Interviewer: What is the target, and where is its site?

Designer: It is a transcriptional regulator from Bacillaceae, possibly just one domain of it. The site is mostly helical and mixes hydrophobic and polar side chains. The structures and binding changes here are all computed predictions, not measurements.

Interviewer: The target's sequence is: MAAATQLKKATFKHVEAELYAYPDTKREINKLRQQIMNGTNDDENVGAGRNSYRTPSRPTEQIATRLMTNKFLRNLEEVAYAIDTVYNSLDPTRQKIIKMRYWSGRQSASWERIAMECNLSERSVYNYRKEIIGAIAEKIGWR

Our starting design, a helical minibinder, is: SEELEKLIDTLARIHVKASMKMLLLANGISPAGLDEDEMRRKTKAALEPMRRFGRGEITYQEAHSEMSEIVQQ

Modelled complex:
């Protein structure tokens, strides 16, 4: 936290997007894990003959599919883990800021409304935002 | 290989579909403020950075930086 260094603007926006997307990221992780368990989209190619239910059983194709799916999955899991870890280490006020801004589903609250609801100045809310984004970026290793 | 490229494309589509609205929001762009053609165009354009990530040409962070640039245009 002492090195809540200035992030590049693009990095800040990317971390913020990941924070907005966290619920969708968890769903994406589940979808990719199911693809690994089920042997993949290779099954879109119906097998020979009338037994269209056959799945490809070639181990080389299954291994390549698993490796590439894991490449995508690993990045999503690292991001989700970082967000989860930081969120759970935060006090209730900072958790409320995250929920109101990033995880409120239909409509994120304005920073002014968050300040009022949390009994904080707008300046304090912006500072907490920077701290939260910085902590997540540090946990992932993004600069 | 053709099969690997199809897999990469599938994974990229899953990710972009999951990410697009929130990428717009993080960049201060309301998804409701874009018409369907503009959203489709941006979504299609965002696929290529993710495909390049899948091919190992750029990192995940680099791909998202390019996607962020795309949504701002």

Does A26Q strengthen or weaken the complex?

Designer: It is predicted to weaken it greatly. In the binder's first helix, A26 rests against target E16, A17 and Y20. With glutamine, no reliable bound arrangement emerges. A snug spot suited to a methyl group may have no room for a long polar chain.

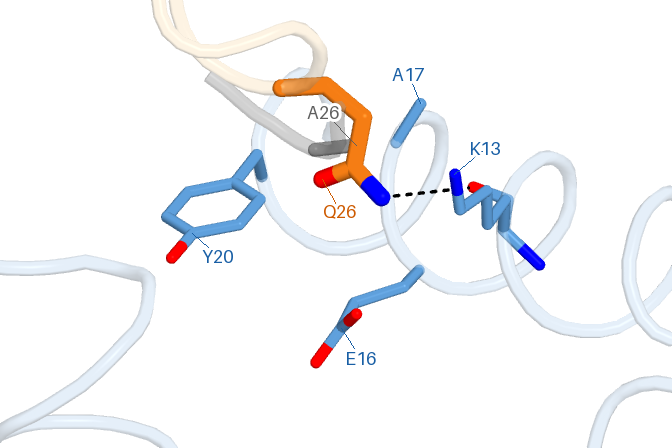
A26Q near target K13, E16, A17 and Y20, with the old side chain gray, the new one orange and target residues blue. Dashes in these pictures mark polar contacts in a single prediction; the text follows the consensus of the predictions, so the two can differ.

Interviewer: Does M22L make the binder less effective?

Designer: Yes, far less in the prediction. Binder M22, a turn earlier, lies against target Y20 and A21, and the leucine variant cannot be placed with confidence. Both residues are hydrophobic, so methionine's flexible, unbranched shape may be what fits. The starting design stays the current lead.

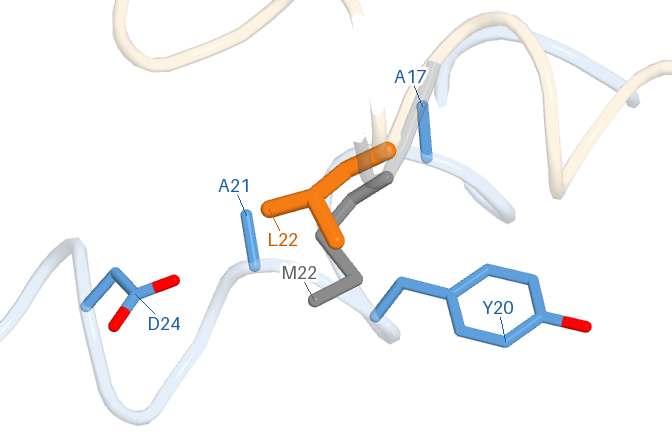
M22L with target A17, Y20, A21 and D24.

Interviewer: Does M50Q improve binding, or is it a liability?

Designer: It improves predicted binding and becomes the current lead. In the second helix, M50 packs against target F72, which glutamine only grazes. Elsewhere, binder I14, Y60 and Q61 gain packing with target L32, E18 and H14 respectively, while binder L25, A26 and F53 lose it with target Y20, E16 and N75. The benefit may come from this resettling of the interface.

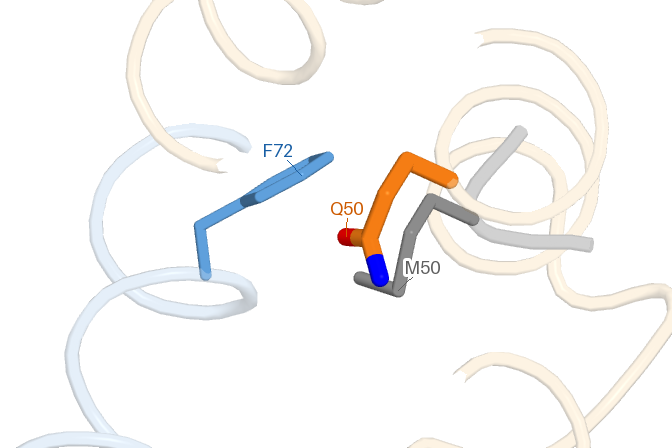
M50Q beside target F72.

Interviewer: With Q50 in place, would you tag A32G better, worse or a tie?

Designer: Much worse, as modelled. Neither residue at this binder loop position keeps contact with the target, and binder H64 even gains a hydrogen bond to target H14. The contacts don't explain the loss, though glycine might make the loop too flexible.

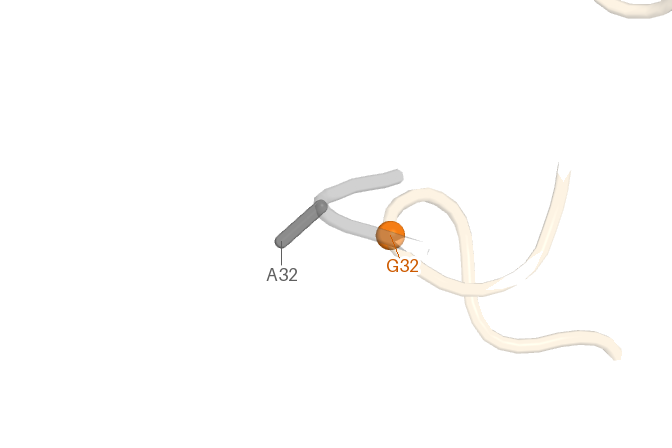
A32G, with no target residue near enough to draw.

Interviewer: Would I14H be a step backward?

Designer: Yes, predicted binding worsens. In the first helix, I14 meets target E28, K31 and L32. Histidine keeps the charged pair but loses L32. Binder A18 also loses target E28, although binder F53 regains target N75. A flat, polar ring probably suits the leucine less well than isoleucine does.

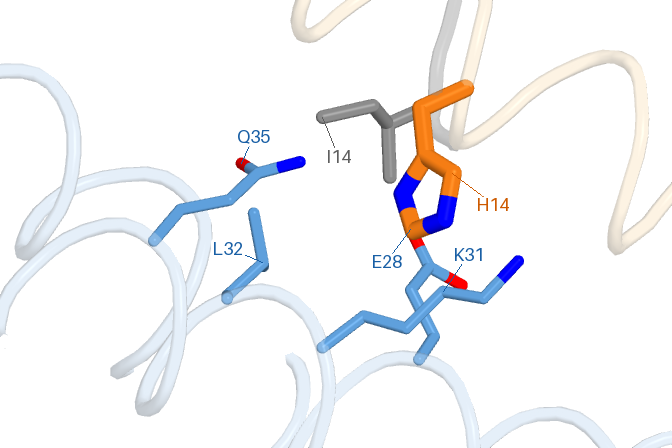
I14H with target E28, K31, L32 and Q35.

Interviewer: What does A26I do to the strength of the complex?

Designer: It weakens it sharply in the model. In the current lead, A26 touches target A17 and Y20. Isoleucine trades Y20 for E16, and binder Y60 loses its packing on target E18. With both a polar and a hydrophobic replacement faring badly, size looks like the problem.

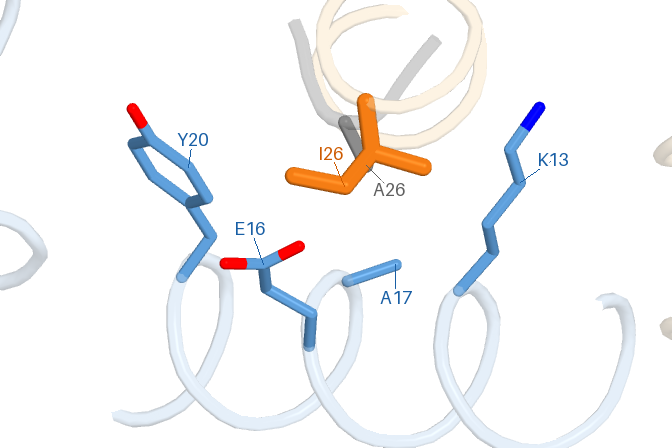
A26I with target K13, E16, A17 and Y20.

Interviewer: Is the binder less effective with L11D?

Designer: Yes, it is expected to be far less effective. L11, in the first helix, nestles against target M68, T69 and F72, whereas the aspartate variant has no dependable placement. Burying a charge on that largely hydrophobic patch would cost it its water with little in return.

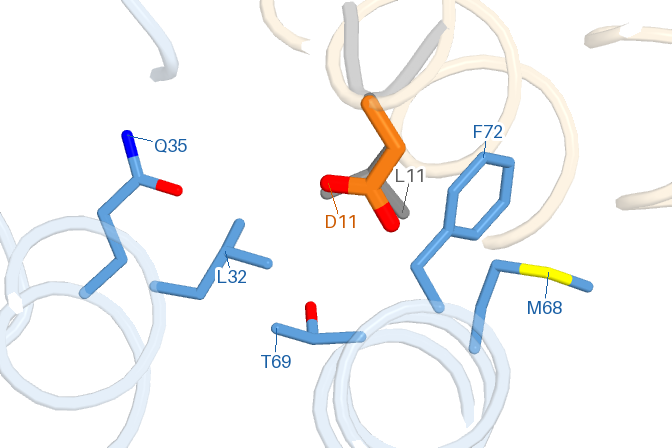
L11D laid onto the earlier design's pose, with target L32, Q35, M68, T69 and F72.

Interviewer: Is G56Y an improvement or a liability?

Designer: A major predicted liability. Binder G56 sits in the loop after the second helix and just brushes target K71. Tyrosine leaves the bound position uncertain. Its ring may be too bulky, or the loop may need a backbone shape that glycine adopts more easily.

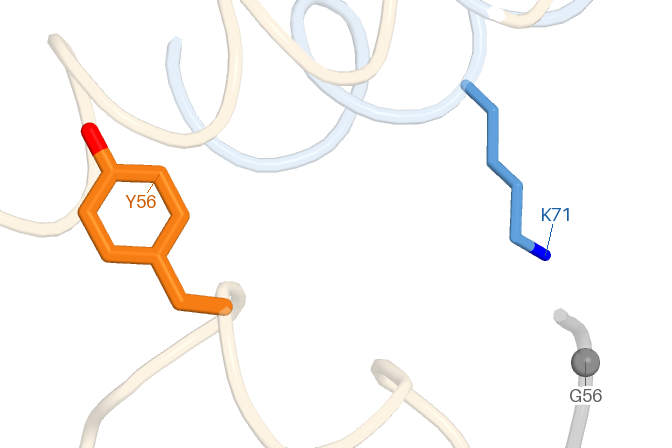
G56Y laid onto the earlier design's pose, beside target K71.

Interviewer: Better, worse or a tie for E3N?

Designer: A predicted tie. Near the start of the first helix, E3 lies close to another negative charge, target E61. Neutral asparagine hardly touches that residue. Removing the repulsion seems to matter little, perhaps because water screens it, and the current lead keeps E3.

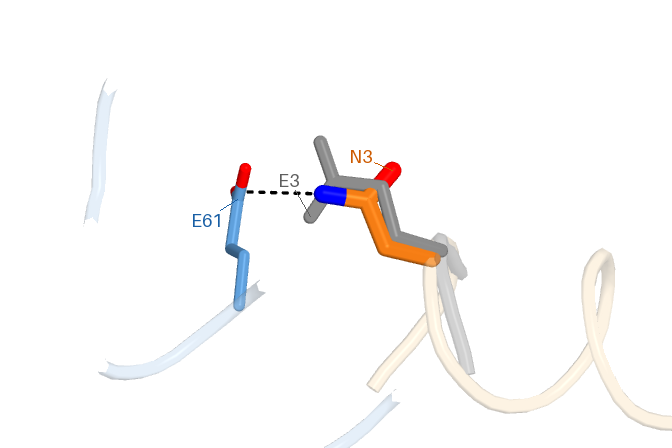
E3N beside target E61.

Interviewer: Would Y60R set the binder back?

Designer: Yes, a long way in predicted binding. Y60, in the third helix, packs against target H14, E18, N75, L76 and W142 and hydrogen-bonds to E18. Arginine could in principle pair with that glutamate, yet no convincing complex emerges. Charge apparently cannot substitute for the ring's fit.

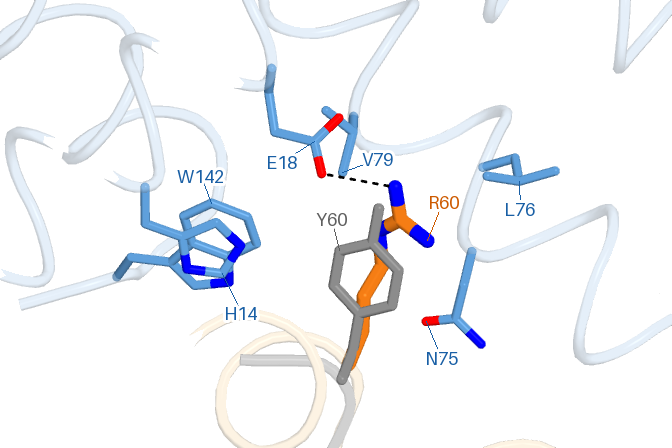
Y60R with target H14, E18, N75, L76, V79 and W142.

Interviewer: Does L25V make the complex stronger or weaker?

Designer: Stronger, by prediction, so it joins Q50 in the current lead. L25, in the first helix, has had no lasting target contact since M50Q. Valine packs against target Y20. Its compact, branched shape may sit more comfortably beside the ring.

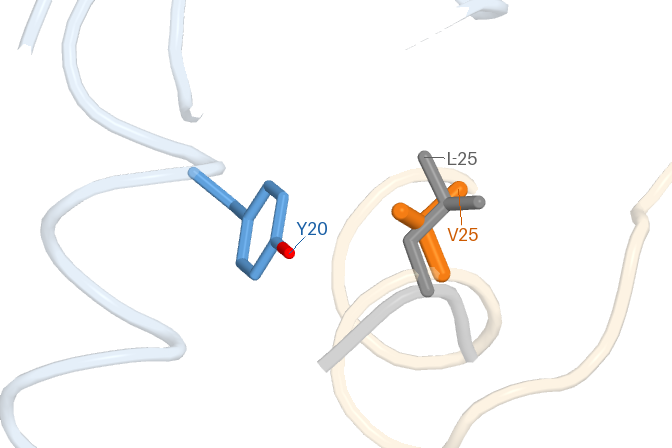
L25V beside target Y20.

Interviewer: Does Y60Q reduce the binder's effectiveness?

Designer: Yes, severely in the model. Of tyrosine's partners, glutamine keeps only target N75, and the hydrogen bond to target E18 goes. Binder I14 loses target K31, while binder H15 gives up its packing and hydrogen bond with target E28 and touches target L76. Binder F53 gains a backbone hydrogen bond to target K71. Without the ring, the binder seems to shift.

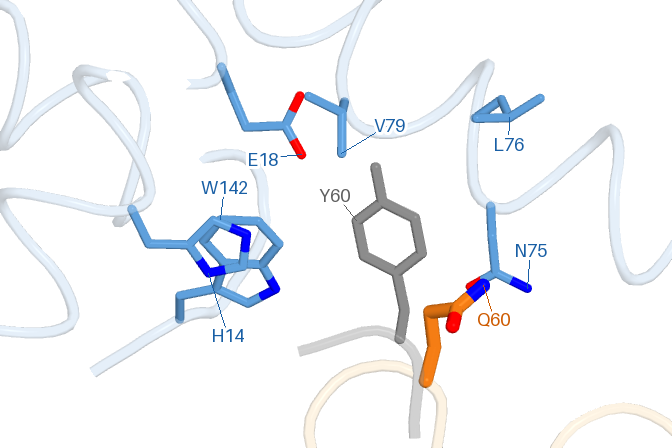
Y60Q with target H14, E18, N75, L76, V79 and W142.

Interviewer: Does S19Y help binding or hurt it?

Designer: Neither; it is predicted to be neutral. S19, in the first helix, has no steady partner on the target. Tyrosine packs against target E18 and A21 and hydrogen-bonds to E18. Why that brings no gain is unclear, but extra contacts alone don't make a better design. S19 stays.

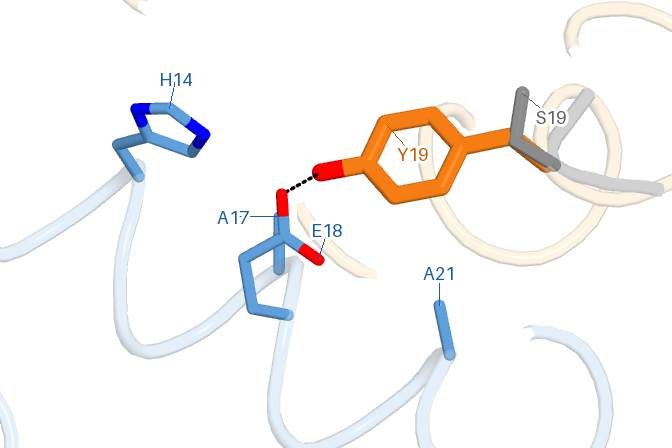
S19Y with target H14, A17, E18 and A21.

Interviewer: Which tag does R55E get?

Designer: Far worse, in the prediction. R55, in the second helix, makes no persistent target contact, yet glutamate leaves no trustworthy bound arrangement. The contacts offer no explanation. Reversing the charge might disturb the binder's own fold or its broader electrostatics.

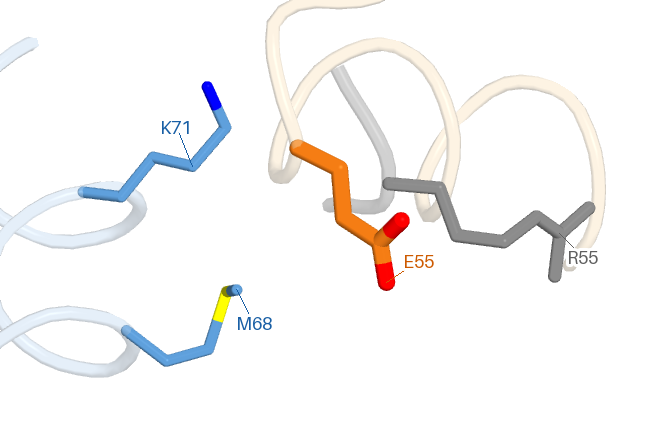
R55E laid onto the earlier design's pose, with target M68 and K71.

Interviewer: Would L4I be a move backward?

Designer: No, the prediction is more like standing still. Early in the first helix, L4 leans on target M68, while isoleucine only skims it. This peripheral contact seems to contribute little, and L4 stays.

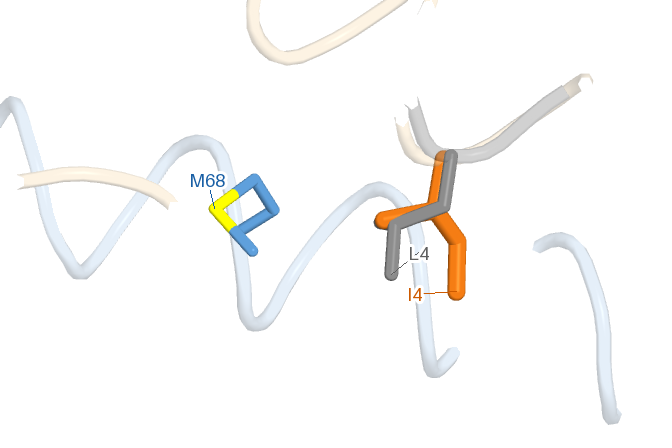
L4I beside target M68.

Interviewer: Does Y60S strengthen the complex or weaken it?

Designer: It is computed to weaken it drastically. Serine keeps a hydroxyl, but the variant finds no reliable position on the target. It is presumably too short to reach target E18 or fill the space by target H14, L76 and W142. Like arginine and glutamine, it lacks the aromatic ring.

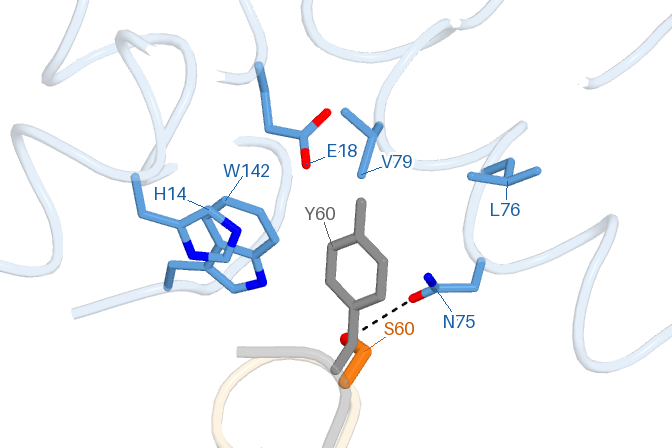
Y60S with target H14, E18, N75, L76, V79 and W142.

Interviewer: Is the binder any less effective with I8V?

Designer: Yes, predicted binding drops. I8, in the first helix, packs against target M68. Valine does too, and binder F53 picks up target N75, so the contacts alone don't account for it. Being a carbon smaller, valine may cover the methionine less fully.

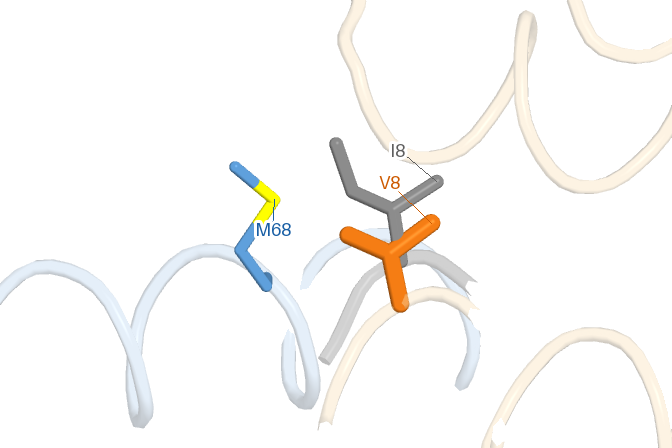
I8V beside target M68.

Interviewer: Which design comes out best overall?

Designer: M50Q+L25V, which has a confidently modelled interface and is predicted to bind far better than the start. Its sequence is: SEELEKLIDTLARIHVKASMKMLLVANGISPAGLDEDEMRRKTKAALEPQRRFGRGEITYQEAHSEMSEIVQQ

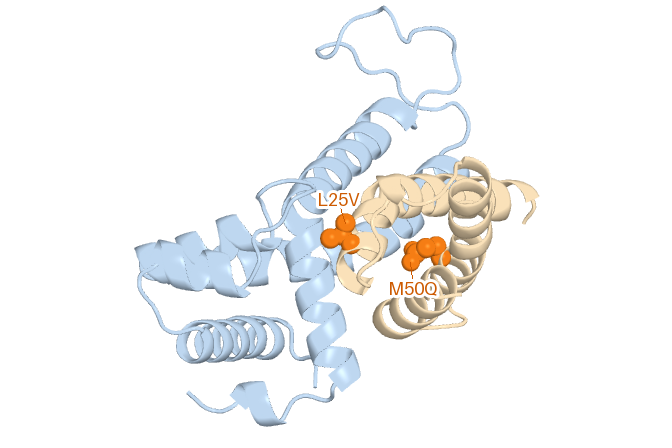
The whole final complex, with the target pale blue, the binder pale orange and the side chains changed by M50Q+L25V as orange spheres.

Interviewer: What does this target want from a binder?

Designer: The predictions favor tyrosine at binder position 60, with its ring among target H14, N75, L76 and W142 and a hydrogen bond to target E18. They favor hydrophobic side chains along the first helix: I8 on target M68, L11 on target M68 and F72, and I14 on target L32. Around target Y20, shape matters, with flexible M22, compact V25 and small A26 preferred. At binder position 50, glutamine beats methionine despite touching the target less.

Binder H15 on target E28, F53 on target K71 and F72, and Q61 and H64 on target H14 also line the modelled interface, though no step tests them. Binder positions 3, 4 and 19 tolerate the edits tried without gaining from them.

The predictions argue against losing the ring at binder position 60, enlarging 26, shrinking 8, or putting a negative charge at 11 or a polar ring at 14. They also favor keeping binder A32, R55 and G56, where edits prove costly despite little or no direct contact with the target.